# Side-chain substitutions in a nanobody directed at an antibiotic biosynthesis monooxygenase

The site on this monooxygenase from Pseudomonadota sets a largely polar helix beside an exposed β-strand. A binder must pair with the strand's backbone while accommodating an intermixed set of polar, charged and hydrophobic side chains. All structures and binding changes described here are computational predictions rather than observations.

Target sequence: MIAVIATITLREHSRDAFLQRMKQLVPLVLEEEGCIEYGPYIDIDAPAGKFDQDANSVIMIERWESEAHLQAHSVAAHMQAYRQDVACWVVSVSLRVLEQA

Starting nanobody sequence: QVQLVESGGGLVQAGGSLRLSCAASGFTFFILETGWYRQAPGKEREFVAAISEVDGSTYYADSVKGRFTISRDNAKNTVYLQMNSLKPEDTAVYYCAVEAWERGPHLTFRIYWGQGTQVTVSS

Co-folded model of the target and the binder:
Amino acid sequence: MIAVIATITLREHSRDAFLQRMKQLVPLVLEEEGCIEYGPYIDIDAPAGKFDQDANSVIMIERWESEAHLQAHSVAAHMQAYRQDVACWVVSVSLRVLEQA
Amino acid sequence: QVQLVESGGGLVQAGGSLRLSCAASGFTFFILETGWYRQAPGKEREFVAAISEVDGSTYYADSVKGRFTISRDNAKNTVYLQMNSLKPEDTAVYYCAVEAWERGPHLTFRIYWGQGTQVTVSS
């Protein structure tokens, strides 16, 4: 079992459109073999300065049965379509692949 | 440093053809895909076509299927977009894009964009 944290940095004013597209992607990913958990998160609405916040980021929190399942996910047809649709909004993605300590 | 140079844009009459080229240099650790996007005035940049660097699979937006063909010359590190049966609706700035994973302080996925080439299709 592995965990994945992906920090997606988006162009200004793109996050709402990105999240709308993500709503279509998530059910397809959850149907993939070996997908345990997959979803987008954003910073909570909190008083200024209480927590770090970034209006132009989305954090993916994922769990996969194995690295092989994650690899198959990266080349799946719905991932190809998703990347094409969001390319104009995404600046970068920083990826961490983690095991339980 | 990754550099993308587009060429081949111009003015053509409806029904005509153009071939766009995208020459890439400055390798990354892992290129996933090279593709073409376009942006008409007042619209968002939209996907046109892509070719996978992994298996050579090609992908097309519905609006261009059957009219446009993407291909790659590995020896020249160049991706082509052959555009046939052009319509006024195809008028846009066309951008080459490379999707790649890069090593640095941590593994990062990035999208590299060319500066764009204008395609204008007159009626």
């Amino acid at each position: 079992m592995i965990a994945v944290i992906a920090t997606i940095t988006l162009r200004e004013h793109s996050r709402d459109a990105f999240l709308q597209r993500m709503k279509q992607l998530v059910p397809l990913v959850l149907e993939e073999e070996g997908c345990i958990e997959y979803g987008p998160y954003i910073d909570i609405d909190a008083p200024a300065g209480k927590f770090d916040q970034d209006a132009n980021s989305v954090i993916m929190i994922e769990r996969w049965e194995s690295e092989a399942h994650l690899q198959a996910h990266s080349v799946a047809a719905h991932m190809q379509a998703y990347r094409q649709d969001v390319a104009c909004w995404v600046v970068s993605v920083s990826l961490r692949v983690l095991e339980q300590a | 440093q990754v550099q993308l140079v587009e060429s081949g844009g111009g003015l053509v009459q409806a029904g005509g053809s153009l071939r766009l080229s995208c020459a890439a240099s400055g390798f990354t650790f892992f290129i996933l895909e090279t593709g073409w996007y376009r942006q008409a005035p007042g619209k968002e940049r939209e996907f046109v076509a892509a070719i996978s660097e992994v298996d050579g699979s090609t992908y097309y937006a519905d609006s261009v299927k059957g009219r446009f063909t993407i291909s790659r010359d590995n020896a020249k590190n160049t991706v082509y977009l052959q555009m046939n049966s052009l319509k006024p609706e195809d008028t846009a700035v066309y951008y080459c894009a490379v999707e790649a994973w890069e090593r640095g302080p941590h593994l990062t996925f990035r999208i590299y964009w060319g500066q764009g080439t204008q395609v204008t299709v007159s009626s």

Residues are numbered sequentially along each chain, without an antibody scheme. Initially, the binder's CDR3 runs along target residues Ser92 to Leu95, while its framework, CDR1 and CDR2 meet the helix at Gln80, Gln84 and Ala87. Each design mutates the baseline, the best sequence so far.

## 1. Y59V

Binder Tyr59, in CDR2, rests against target Gln80. Placed in the baseline, Y59V shifts predicted binding unfavorably. No reliable complex emerges, so the new contacts are unknown; valine may be too short to reach the helix.

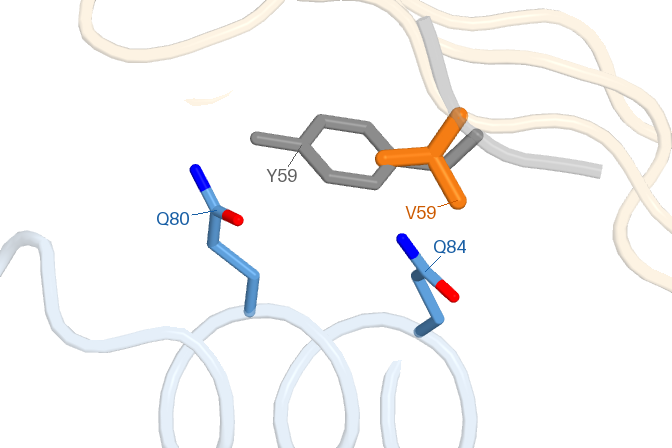
Y59V near target Gln80 and Gln84, with the old side chain gray, the new one orange and target residues blue. Each close-up shows one of several predicted models, with close polar atoms joined by dashes; the text counts only contacts that most of the models share.

## 2. F109Y

Binder Phe109, in CDR3, packs against target Val93 and shares a backbone hydrogen bond with it. The F109Y variant is predicted to bind about as well as the baseline. Both contacts persist, and the added hydroxyl seems to contribute little here. The mutation is not kept.

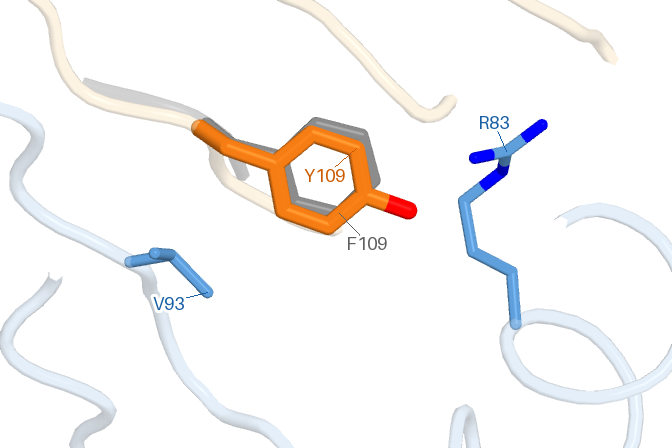
F109Y with target Arg83 and Val93.

## 3. Y59K

Y59K replaces the binder ring lying against target Gln80 with a flexible cation. Computationally, this binder compares unfavorably with the baseline. Its placement is uncertain. Lysine has the length that valine lacks, which suggests that a broad, flat surface matters as well as reach.

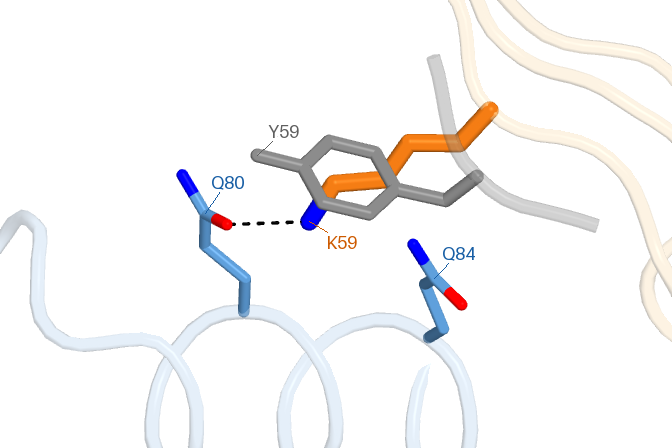
Y59K with target Gln80 and Gln84.

## 4. E33T/Y59Q/T108D

Binder Glu33, in CDR1, hydrogen-bonds to target Gln80, which Tyr59 also contacts; binder Thr108, in CDR3, only grazes target Ser92, Val93 and Ser94. We expect weaker binding than the baseline's. The complex cannot be modelled with confidence. Losing the Tyr59 ring could suffice, although the other mutations may contribute.

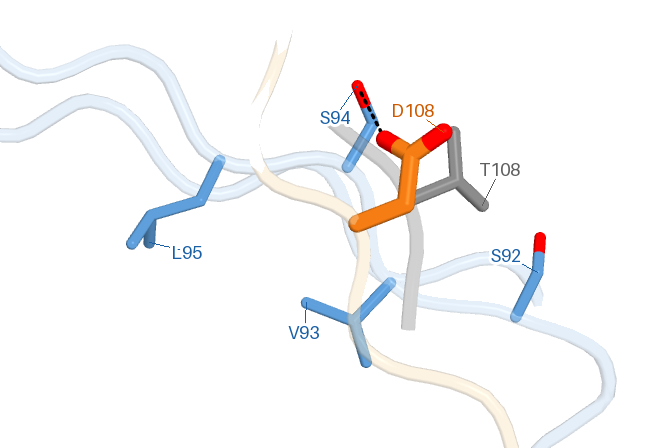
T108D with target Ser92, Val93, Ser94 and Leu95.

## 5. L107A/F109E

Binder CDR3 residues Leu107 and Phe109 form backbone hydrogen bonds with target Leu95 and Val93, respectively, and Phe109 also packs against Val93. Together, the mutations move predicted binding in an unfavorable direction. No dependable arrangement is found. Removing hydrophobic bulk and placing a carboxylate beside a valine could each destabilize the strand pairing.

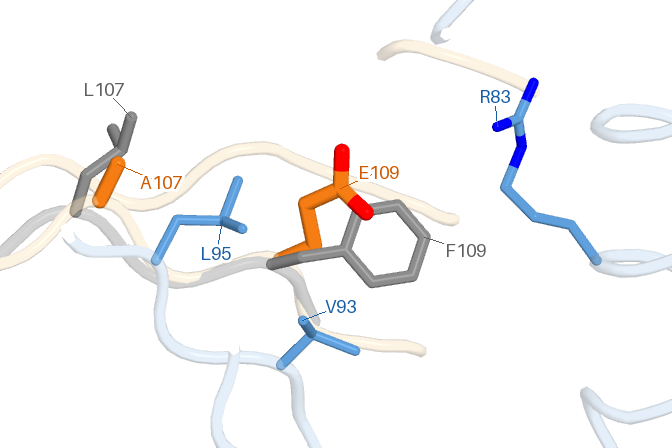
L107A and F109E with target Arg83, Val93 and Leu95.

## 6. E33Q/H106D

Binder Glu33 hydrogen-bonds to target Gln80, and binder His106, in CDR3, lies against target Ser94 and hydrogen-bonds to it. This variant is predicted to bind far better and becomes the baseline.

Gln33 and Asp106 preserve the respective hydrogen bonds, and Asp106 now packs against target Arg96 and forms a salt bridge with it. Pairing an acid with this arginine is a plausible source of the gain, but neither mutation is tested alone.

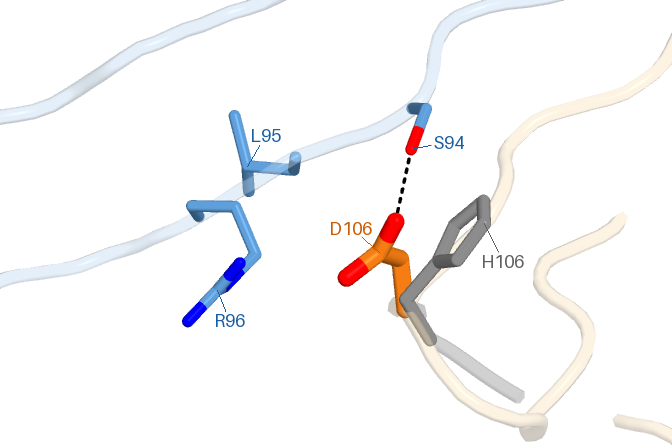
H106D with target Ser94, Leu95 and Arg96.

## 7. F109Y

F109Y is now made alongside Gln33 and Asp106, where binder Phe109 still packs and pairs with target Val93. In the computation it compares favorably with the baseline and is carried forward.

Tyr109 keeps both Val93 contacts and also packs against target Arg83. Aromatic rings sit well against arginine, and this extra contact, absent in design 2, may explain the difference. A mutation's effect can evidently depend on the surrounding sequence.

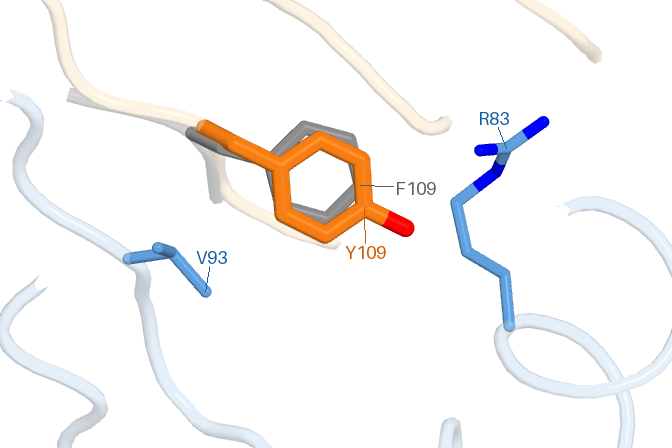
F109Y beside target Arg83 and Val93.

## 8. L32E/T34M/Y109L

Binder Leu32 and Thr34, in CDR1, have no persistent target contact, whereas Tyr109 packs against target Arg83 and Val93 and pairs with the Val93 backbone. Binding is expected to be stronger than the baseline's, and all three mutations are adopted.

Glu32 and Met34 also lack stable contacts, and Leu109 retains only the backbone bond. Elsewhere, binder Glu99 loses a salt bridge to target Arg83, while binder Ile111 gains packing against target Val90 and a backbone hydrogen bond with Val91. The smaller residue at 109 may let CDR3 pair along more of the strand, though indirect CDR1 effects cannot be excluded.

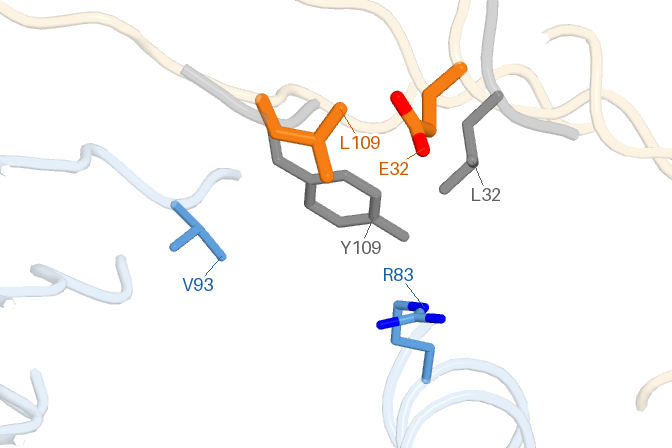
Y109L and L32E with target Arg83 and Val93.

## 9. T108E/L109I

In this baseline, binder Thr108 packs against and hydrogen-bonds to target Ser94, and Leu109 pairs with the target Val93 backbone. Introducing T108E/L109I lowers predicted binding. Ile109 keeps the backbone bond; Glu108 touches Ser92 and Ser94 but loses the hydrogen bond. Threonine's short, strand-favoring side chain may fit the serine better, although branching at 109 could also be costly.

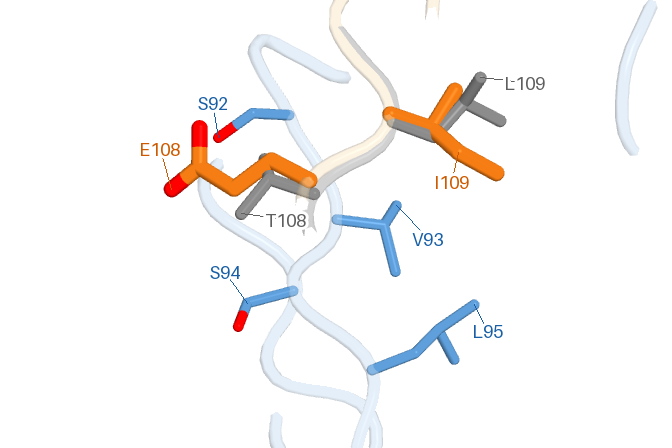
T108E and L109I with target Ser92, Val93, Ser94 and Leu95.

## 10. E99Y/L107Y/R110K

In the binder's CDR3, Glu99 brushes target Arg83, Leu107 pairs with the Leu95 backbone, and Arg110 lies against Ser92. The variant is predicted to bind far worse.

Tyr99 hydrogen-bonds to the Arg83 backbone and Tyr107 maintains the strand pairing, but Lys110 makes only glancing contact with target Val91 and Ser92. Looser packing at 110 or added bulk at 107 might be responsible; these modest contact changes do not explain the size of the loss.

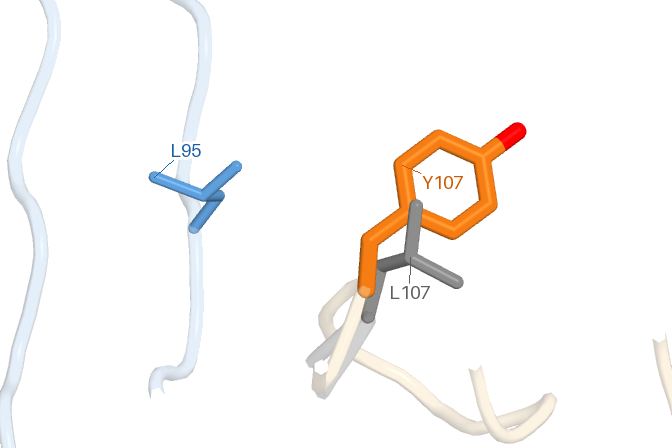
L107Y with target Leu95.

## 11. T108L/L109F/I111L

Binder Thr108 hydrogen-bonds to target Ser94, Leu109 pairs with Val93, and Ile111, also in CDR3, packs against Ala87 and Val90 while pairing with Val91. Computationally, the triple mutant falls short of the baseline.

Leu108 touches Ser92 and Ser94 without a hydrogen bond, and Leu111 retains only Ala87. Phe109 adds packing against Val93, the Glu99 salt bridge to target Arg83 returns, and binder Asp106 hydrogen-bonds to Ser94. These gains apparently do not offset the losses along the strand.

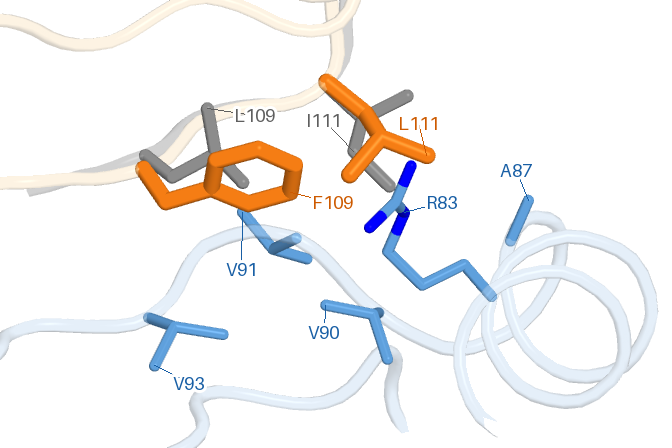
I111L and L109F with target Arg83, Ala87, Val90, Val91 and Val93.

## 12. Q33E/L109F

Both mutations restore starting residues. Binder Gln33 now only skims target Gln80, and Leu109 holds its backbone bond to target Val93. We expect binding to be weaker than the baseline's. Glu33 regains the hydrogen bond to Gln80, and Phe109 regains its packing against Val93, so the contacts do not account for the decline.

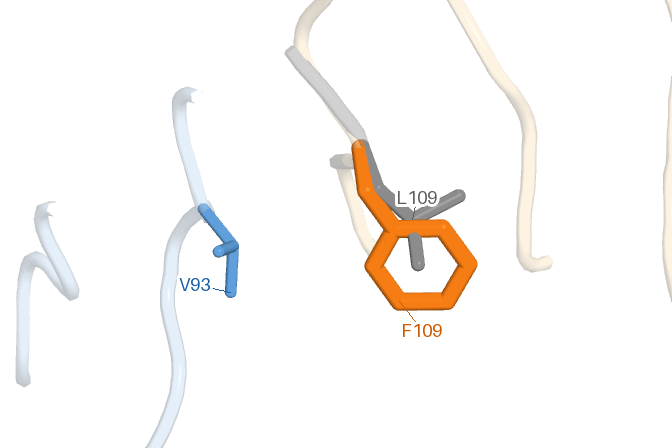
L109F with target Val93.

## 13. I111R

Binder Ile111 lies against target Ala87 and Val90 and pairs with the Val91 backbone. In the baseline, I111R produces a large unfavorable shift in predicted binding.

Arg111 keeps the Ala87 contact and backbone bond but loses Val90. Binder Arg45 newly touches target Cys88, and Glu99 again bridges to target Arg83. This single mutation suggests that the nonpolar patch where helix meets strand tolerates a long, charged side chain poorly.

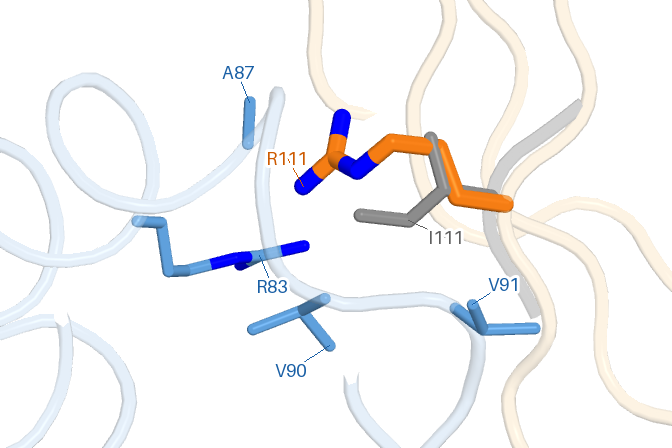
I111R with target Arg83, Ala87, Val90 and Val91.

## 14. Y59K

Y59K is revisited in the current baseline, where binder Tyr59 still rests against target Gln80. The variant is predicted to bind far worse. Again no trustworthy complex results, suggesting that the adopted mutations cannot compensate for this substitution.

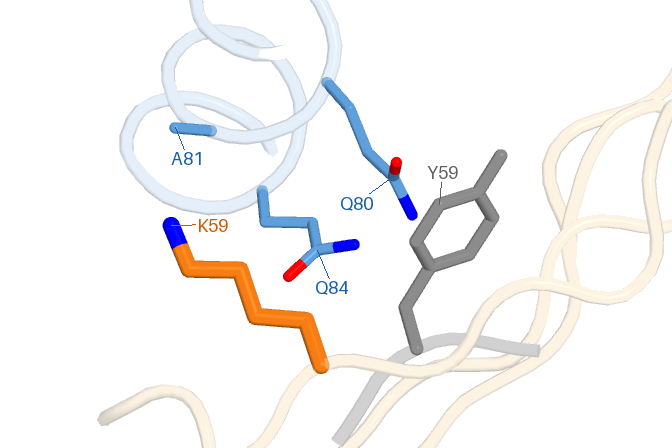
Y59K with target Gln80, Ala81 and Gln84.

## 15. E99Y

Binder Glu99 makes only marginal contact with target Arg83. Computationally, the E99Y binder is comparable to the baseline, which is retained.

Tyr99 packs against Arg83 and hydrogen-bonds to its backbone, while binder Glu32 forms a salt bridge with it. These contacts bring no apparent net benefit. The result also points to L107Y, R110K or the combination of mutations, rather than E99Y alone, as the problem in design 10.

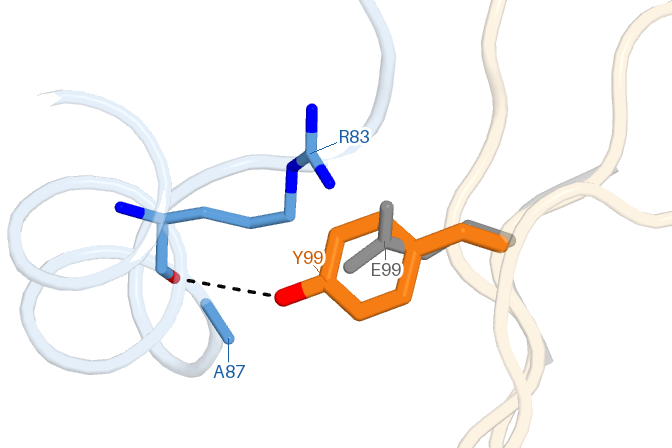
E99Y with target Arg83 and Ala87.

## 16. Y59F/D106R/L109S

Binder Tyr59 contacts target Gln80, Asp106 forms the salt bridge to Arg96, and Leu109 pairs with Val93. Expected binding is weaker than the baseline's.

Phe59 preserves the Gln80 contact and Ser109 the backbone bond, but Arg106 puts a positive charge next to target Arg96. Exchanging attraction for repulsion is a likely cause, consistent with design 6, although the other mutations may share the cost.

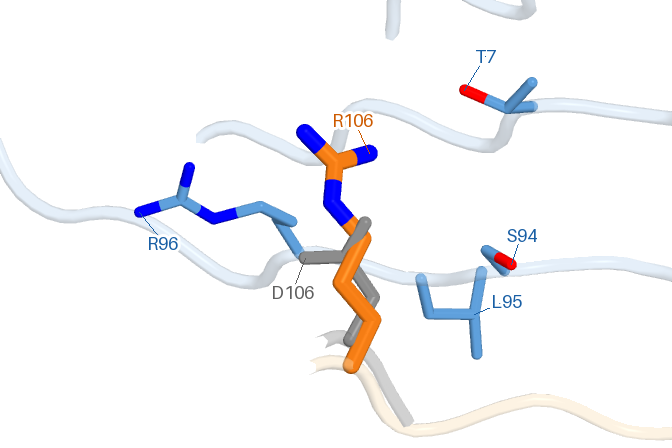
D106R with target Thr7, Ser94, Leu95 and Arg96.

## 17. E53R/T108I

Binder Glu53, in CDR2, has no lasting target contact, while Thr108 packs against and hydrogen-bonds to target Ser94. The pair shifts predicted binding unfavorably.

Arg53 also finds no stable partner, and Glu99 regains its bridge to target Arg83. Ile108 keeps threonine's branching and packing but cannot make its hydrogen bond. That loss recurs in designs 9 and 11, implicating the hydroxyl, though always alongside other mutations.

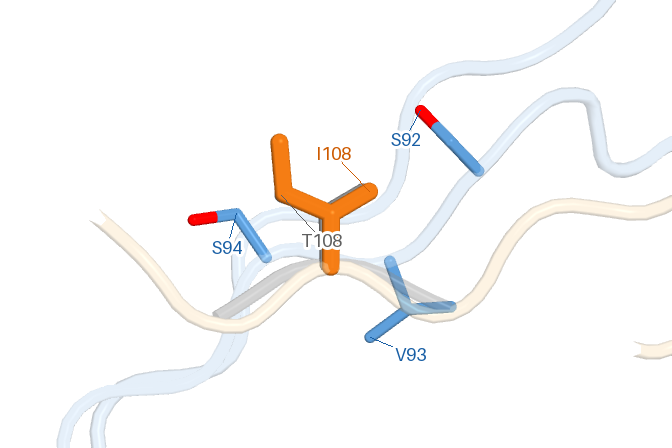
T108I with target Ser92, Val93 and Ser94.

## What the predictions favor

Design 8 is the best overall. It carries L32E/E33Q/T34M/H106D/F109L relative to the start and is predicted to bind far better, with a confidently modelled interface.

Final nanobody sequence: QVQLVESGGGLVQAGGSLRLSCAASGFTFFIEQMGWYRQAPGKEREFVAAISEVDGSTYYADSVKGRFTISRDNAKNTVYLQMNSLKPEDTAVYYCAVEAWERGPDLTLRIYWGQGTQVTVSS

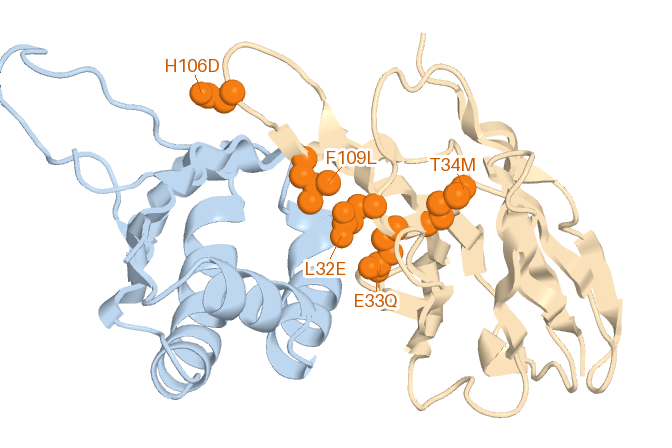
The final complex, with the target pale blue, the binder pale orange and side chains differing from the start shown as orange spheres.

The predictions favor a CDR3 that extends the target's sheet, with binder residues 107, 109 and 111 pairing with target Leu95, Val93 and Val91. Along this segment they favor an acid at 106 opposite Arg96, a threonine hydroxyl at 108 for Ser94, and a compact, branched hydrophobe at 111 over Ala87 and Val90. Leucine serves at 107 and 109, while binder Arg110 and Trp101 lie against target Ser92 and Leu95.

On the helix, the predictions favor an aromatic ring at binder position 59 against target Gln80. The binder's framework aromatics, never varied here, complete the interface: Phe47 against Gln84, and Tyr37 and Trp113 against Ala87.

The changes to avoid are removing the ring at 59 and placing arginine at 111 and, on less direct evidence, putting a positive charge at 106 or losing the hydroxyl at 108. Extra contacts with target Arg83 do not reliably improve predicted binding and appear to be a poor trade for contacts along the strand.